Designing a minibinder against a DUF952 domain-containing protein

A phenylalanine on a strand near the target's C terminus sits at the centre of this site, with a tryptophan and an isoleucine from nearby helices to one side. The target is a DUF952 domain-containing protein from Alphaproteobacteria, and the binder has 92 residues. All structures and binding effects described here are predicted by computation, and none has been measured.

Target sequence: MITKLIYKIFTHEEWKNFQRKNFFFNSLDAESGFVHLSTKKQVEGTIKKYFFDQSILVLVSFKLADLKKNLKWEISRDGNLFPHFYGTLDIKKVYNFKIIRQSL

Starting binder: MSAEETKEAIKKLLSYLKKNYSLGEINYTEVMKLSEALGGYEAEEFNRDEEKGELTLVFLNEKEGKYIRVILDENLDIKKFEETPSEEALEQ

Structure prediction before any mutation:
Amino acid sequence: MITKLIYKIFTHEEWKNFQRKNFFFNSLDAESGFVHLSTKKQVEGTIKKYFFDQSILVLVSFKLADLKKNLKWEISRDGNLFPHFYGTLDIKKVYNFKIIRQSL
Amino acid sequence: MSAEETKEAIKKLLSYLKKNYSLGEINYTEVMKLSEALGGYEAEEFNRDEEKGELTLVFLNEKEGKYIRVILDENLDIKKFEETPSEEALEQ
Repeated sequence: MITKLIYKIFTHEEWKNFQRKNFFFNSLDAESGFVHLSTKKQVEGTIKKYFFDQSILVLVSFKLADLKKNLKWEISRDGNLFPHFYGTLDIKKVYNFKIIRQSL
Repeated sequence: MSAEETKEAIKKLLSYLKKNYSLGEINYTEVMKLSEALGGYEAEEFNRDEEKGELTLVFLNEKEGKYIRVILDENLDIKKFEETPSEEALEQ
């Protein structure tokens, strides 16, 4: 049985803030009112499109089951459905994480 | 601290976790406790691979320029332990 996961791509600063405060909400980055998440298949394309200028990212996964209640699948500008999380991420729910270093 | 001393420290901490947790139950909090106990090492990767039955942990000591990579099996026994220079790790 494979645990179904969903992903958040953090900038380095966002990750440090999340670790310090134990919770993450979108007050620092967006007027949207939700946290942008990605499926596994969407991660690479999202990094290339929106995070190409970041030397350090943190790729973090959560169990889909833990977030599902507040998750809405909404159409983005490219016409694909993306998961938007209407809630606060909790550091205790982090399933996996990995630091990603990019050449700029 | 030498690679052997670091490995023994990790092994000792894992002996406690083995008695109380399965691979799927280890979480962010336990990884941070390992990082804190090692002193000077920050967790850079925590990855469960359910298909392989493995848990990968990577710690970085910035002052010494070293990475420690630990792969654990389903019983939380050390399957692989590597120490690499951070320059070499960054090049990959």

At the start, the binder's first strand pairs with the target's through backbone hydrogen bonds, E44 to target I99 and F46 to target F97. Binder E44 also forms a salt bridge with target R101, while Y28, on the binder's second helix, rests against target W15, I91 and F97. Each candidate is made from the baseline, the best design so far, and compared with it. Mutations are always in the binder.

1. The binder bearing E45G, F46M and R48F is predicted to stick to the target about as well as the baseline. Glycine gives up most of the contact with target K98. M46 trades target Y95 for N96 but stays against F97, and F48 still leans on Y95, though it cannot hydrogen-bond to that backbone as arginine did. The main-chain bonds from positions 46 and 48 survive, which may explain the tolerance. The starting design remains the baseline.

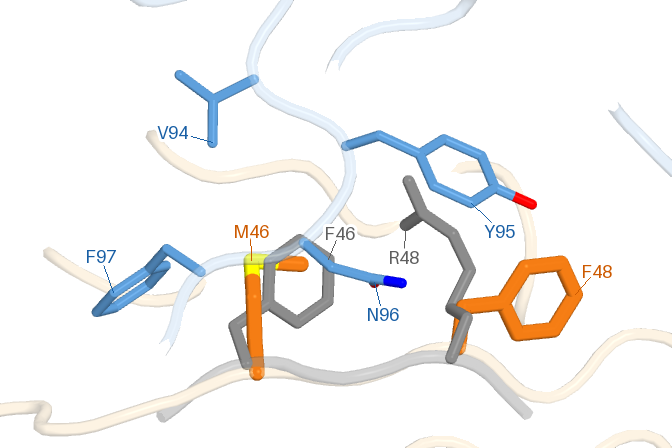
F46M and R48F beside target Y95, N96 and F97, with old side chains in gray, new ones in orange and target residues in blue. Throughout, dashed lines are the polar contacts of just the one model drawn; the discussion ignores those that don't recur across predictions.

2. Against the baseline, the N47Y variant roughly ties on predicted affinity. The asparagine's hydrogen bond to target N96 gives way to simple contact with the same residue, and binder L90 leaves target R101. That hydrogen bond appears replaceable, but tyrosine offers no advantage and is not kept.

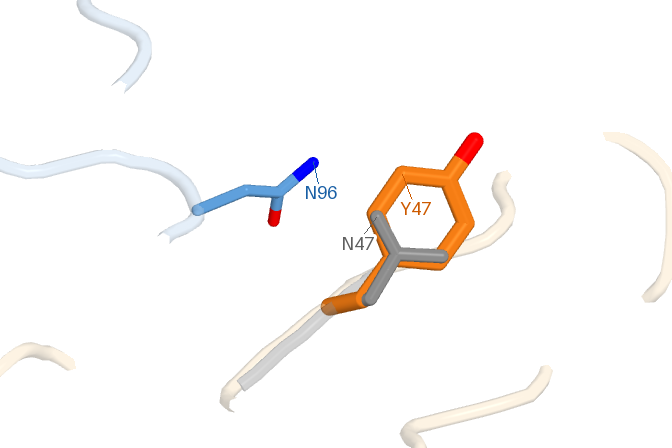
N47Y beside target N96.

3. The variant with Y28M, T29L and L72I should bind more tightly than the baseline, according to the prediction. M28 loses the tyrosine's hydrogen bond to target Q19, but keeps W15, I91 and F97 and adds V94. L29 reaches target I91 and K92, where threonine had no lasting contact, while position 72 stays off the interface. Nearby, binder N27 meets target K92, A43 meets F97, and M32 shifts from F97 to Q19. Flexible, nonpolar side chains plausibly fit this hydrophobic patch better, although no single mutation can take the credit. All three enter the baseline.

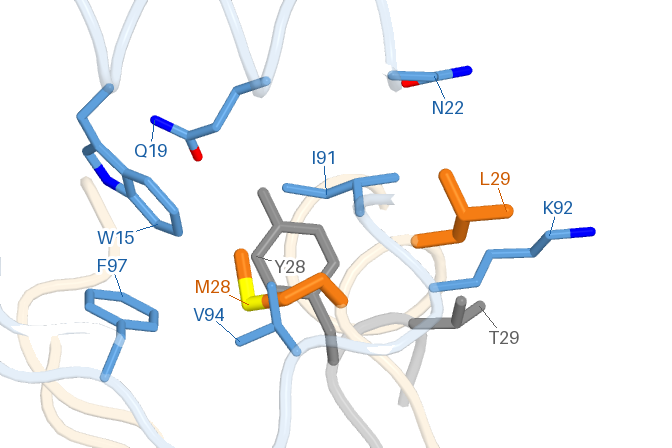
Y28M and T29L among target W15, Q19, I91, K92, V94 and F97.

4. The binder bearing M32F, A43V and L60W is predicted to hold the target far more weakly than the baseline. F32 keeps target Q19 and adds I91, V43 remains against F97, and W60 loses the leucine's glancing contact with R101. Binder M28, however, comes away from target W15. All three side chains are bulkier, so crowding at the patch or within the binder is a reasonable guess. The candidate is dropped.

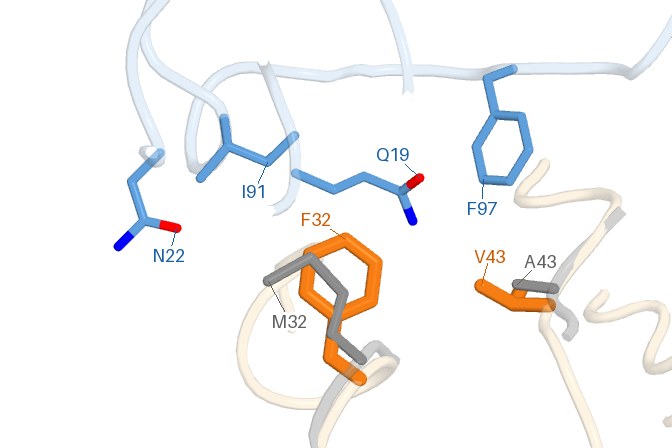
M32F and A43V near target Q19, N22, I91 and F97.

5. Against the baseline, the variant with N47D, E50R and L60V loses heavily on predicted affinity. D47 still hydrogen-bonds to target N96. R50 keeps the glutamate's hydrogen bond to target T3 but no longer bonds to or rests on Y95. V60 is clear of the target, and binder A43 leaves F97. A new salt bridge from binder E62 to target R101 does not compensate. The charge reversal at 50 may matter, as may a smaller side chain at 60, but they cannot be separated here.

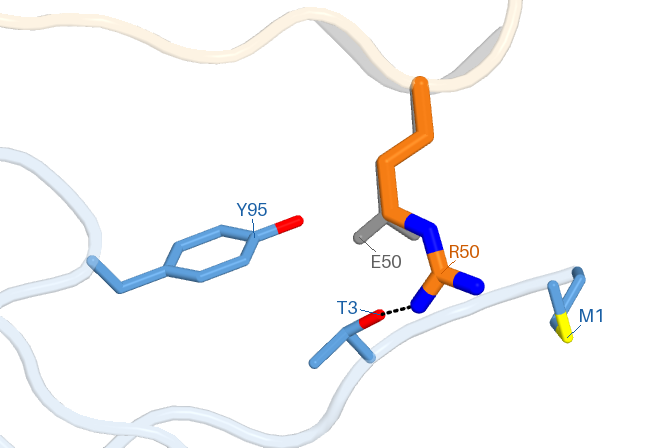
E50R near target M1, T3 and Y95.

6. The variant with M32V, F46T and E50I is expected to bind less tightly than the baseline. V32 only grazes target Q19, and I50, unable to make the glutamate's hydrogen bonds to T3 and Y95, only brushes Y95. T46 also leaves Y95, though it gains hydrogen bonds to target N96 and the F97 backbone. Meanwhile binder M28 loses target W15 and I91, and L29 loses K92. Loosening at both the helix and the loop probably outweighs the new polar contacts, and the baseline stands.

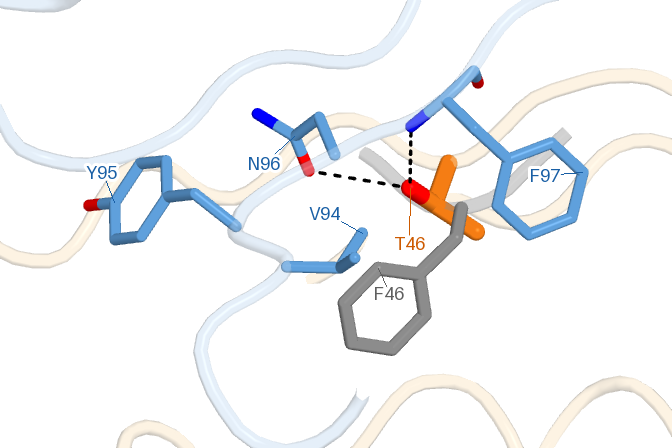
F46T beside target V94, Y95, N96 and F97.

7. The binder bearing S15N is predicted to bind about as well as the baseline. Position 15 lies on the binder's first helix, and neither serine nor asparagine engages the target there. This exchange of small polar residues is not carried forward.

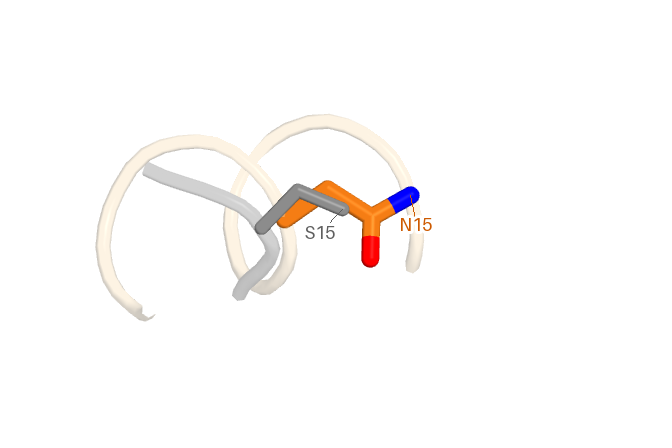
S15N, with no target residue close enough to be drawn.

8. Against the baseline, the T6N variant comes out about level on predicted affinity. This position is also on the first helix, off the interface before and after. Binder L29 slips from target I91 in the model, without evident cost. The threonine stays.

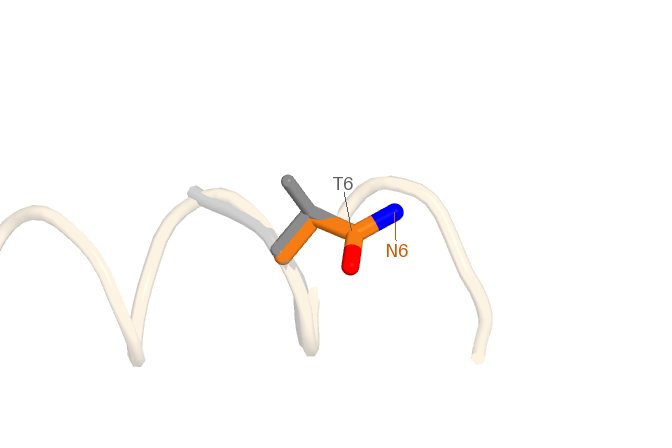
T6N, with no target residue near enough to appear.

9. The E44F variant is expected to bind far less tightly than the baseline. Phenylalanine preserves the backbone pairing and side-chain contact with target I99, but cannot form the salt bridge to R101. Binder E88 takes up that arginine instead, and M28 loses target V94. Since this is a lone mutation, position 44 clearly matters in the prediction. The likely reason is that a large neutral ring suits the spot beside R101 poorly, and a carboxylate supplied from elsewhere is no substitute. E44 is retained.

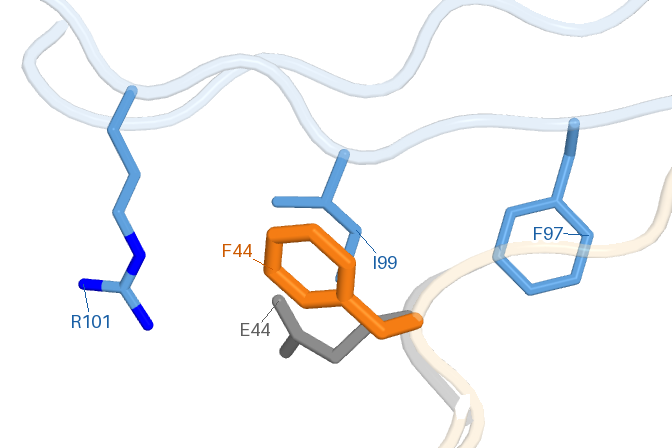
E44F beside target F97, I99 and R101.

10. The binder bearing N47E should, by prediction, hold the target about as well as the baseline. The hydrogen bond to target N96 disappears, leaving only a faint touch. As with tyrosine, losing it costs little, so position 47 seems permissive. The baseline is unchanged.

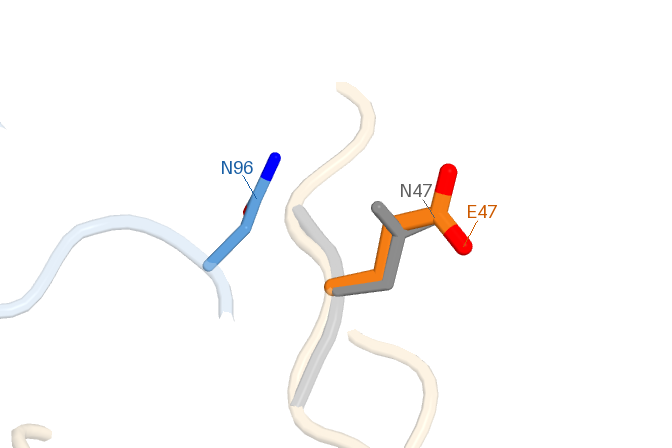
N47E beside target N96.

11. Against the baseline, the variant with E44D, N47H and R48E loses by a wide margin on predicted affinity. D44 keeps both the pairing with target I99 and the salt bridge to R101. H47 rests on target N96 without hydrogen-bonding, and E48 keeps its backbone bond to N96 but no longer lies against Y95. These modest changes do not fully explain so large a drop. Aspartate's shorter reach or the charge reversal at 48 could contribute. None of the three is kept.

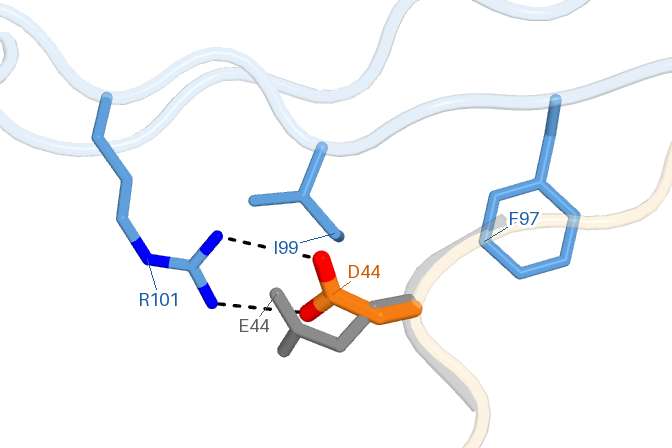
E44D beside target F97, I99 and R101.

12. The variant with L29K, A43F and E44Q is expected to bind less tightly than the baseline. K29 loses target I91 and stays against K92, bringing like charges together, while binder M32 picks up I91. F43 touches target F97, as alanine did. Q44 keeps the pairing with I99 but reduces the R101 salt bridge to a hydrogen bond. The result fits a preference for glutamate at 44, though either companion mutation could be responsible. The baseline stands.

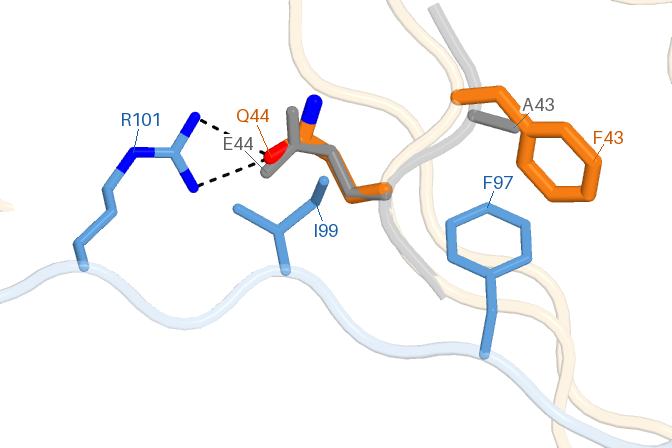
E44Q and A43F near target F97, I99 and R101.

13. The binder bearing F46K is predicted to stick to the target better than the baseline. Lysine keeps the backbone pairing and the side-chain contact with target F97. It gives up the ring's contact with Y95, as does binder E50, but gains a hydrogen bond to the Y95 backbone. Lysine seems to do two jobs, laying its hydrocarbon stem against F97 and offering its amino group to a backbone carbonyl. K46 joins the baseline.

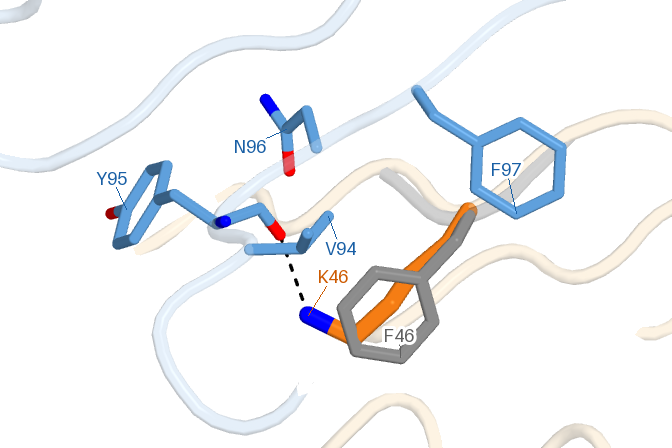
F46K beside target V94, Y95, N96 and F97.

14. Against this new baseline, the L29E variant roughly ties on predicted affinity. Glutamate stays against target K92, with no salt bridge evident, and lets go of I91. Position 29 therefore need not be hydrophobic, which hints that M28 mattered more in candidate 3, without proving it. The leucine stays.

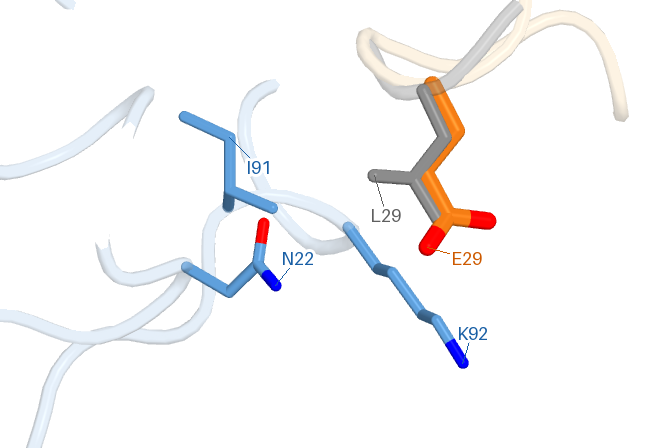
L29E near target N22, I91 and K92.

15. The variant with E30D, R48Y and I68V is expected to bind about as tightly as the baseline. Positions 30 and 68 do not engage the target in either form. Y48 reproduces the arginine's contact with target Y95 and its backbone bond to N96. Binder M28 loses target V94, and E50 loses its hydrogen bond to Y95, with little net effect. Nothing is carried forward.

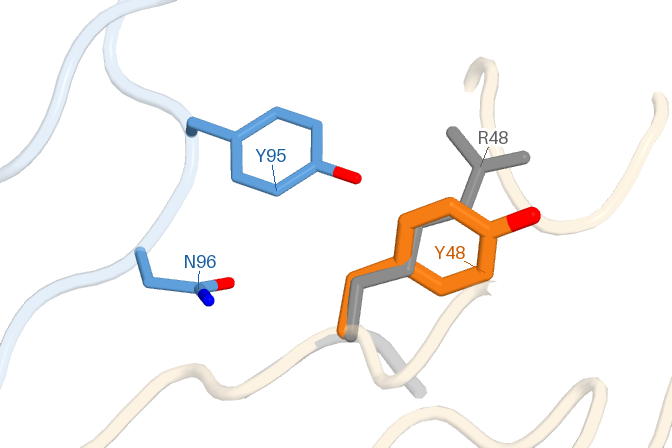
R48Y beside target Y95 and N96.

16. The binder bearing R48Q is predicted to match the baseline in binding. Glutamine also rests on target Y95 and keeps the backbone bond to N96, and binder E50 settles back against Y95. Taken with phenylalanine and tyrosine, this suggests that position 48 needs no positive charge so long as it covers Y95. R48 remains.

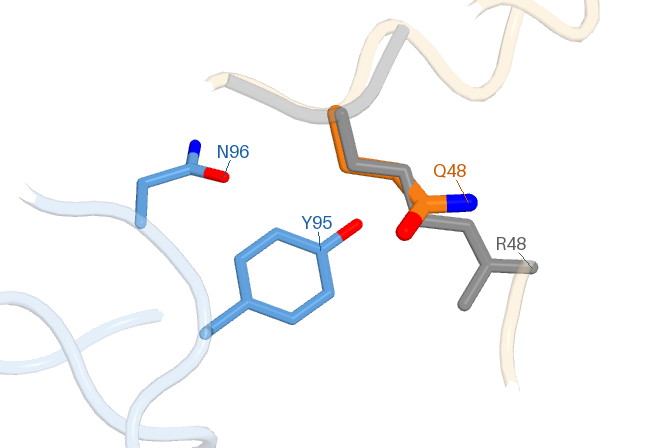
R48Q beside target Y95 and N96.

17. Against the baseline, the variant with A43R, E45Q and K46E loses badly on predicted affinity. R43 stays on target F97 and hydrogen-bonds to Q19, which binder M32 abandons. Q45 keeps target K98. E46 preserves the pairing and contact with F97, but a carboxylate cannot donate the lysine's hydrogen bond to the Y95 backbone, and binder R48 takes over that role. A negative charge near that carbonyl and crowding by R43 are both plausible causes. The candidate is dropped.

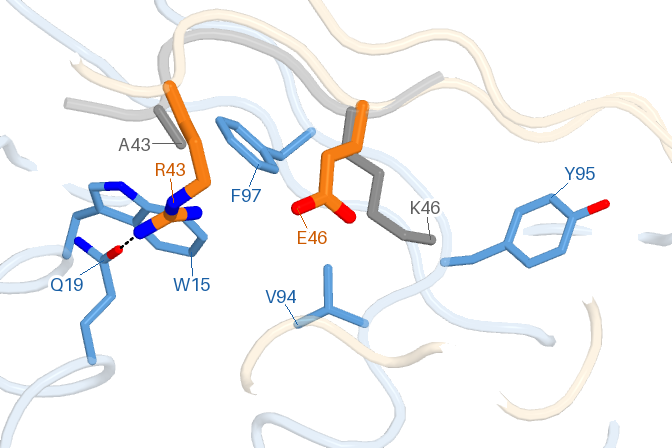
K46E and A43R among target W15, Q19, V94, Y95 and F97.

The best design overall is candidate 13, carrying Y28M, T29L, L72I and F46K. It is predicted to bind far better than the starting design, and its interface is modelled with confidence.

Final binder: MSAEETKEAIKKLLSYLKKNYSLGEINMLEVMKLSEALGGYEAEEKNRDEEKGELTLVFLNEKEGKYIRVIIDENLDIKKFEETPSEEALEQ

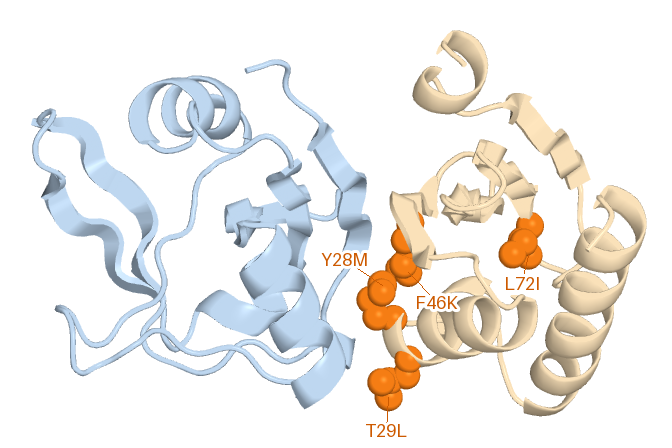
The final complex, with the target in pale blue, the binder in pale orange and side chains that differ from the start as orange spheres.

For this target, the predictions favor a binder strand paired with N96, F97 and I99, and a helix covering the neighbouring hydrophobic patch. On the strand, they favor glutamate at binder position 44, facing target R101, and lysine at 46, lying along F97 and bonding to the Y95 backbone. These two positions have the firmest support, from single mutations. On the helix, they favor methionine at 28 against target W15, I91, V94 and F97, although it was only introduced alongside other changes. Position 29 accepts leucine or glutamate beside target K92, 47 tolerates varied side chains, and 48 accepts arginine, glutamine or an aromatic ring against Y95.

The clearest thing to avoid is an aromatic ring in place of E44. With less certainty, because the mutations came in groups, the predictions also argue against shortening or neutralizing E44, putting an acid at 46 or 48, enlarging A43, replacing M32 or L60, and giving up the glutamate at 50 that hydrogen-bonds to target T3 and Y95.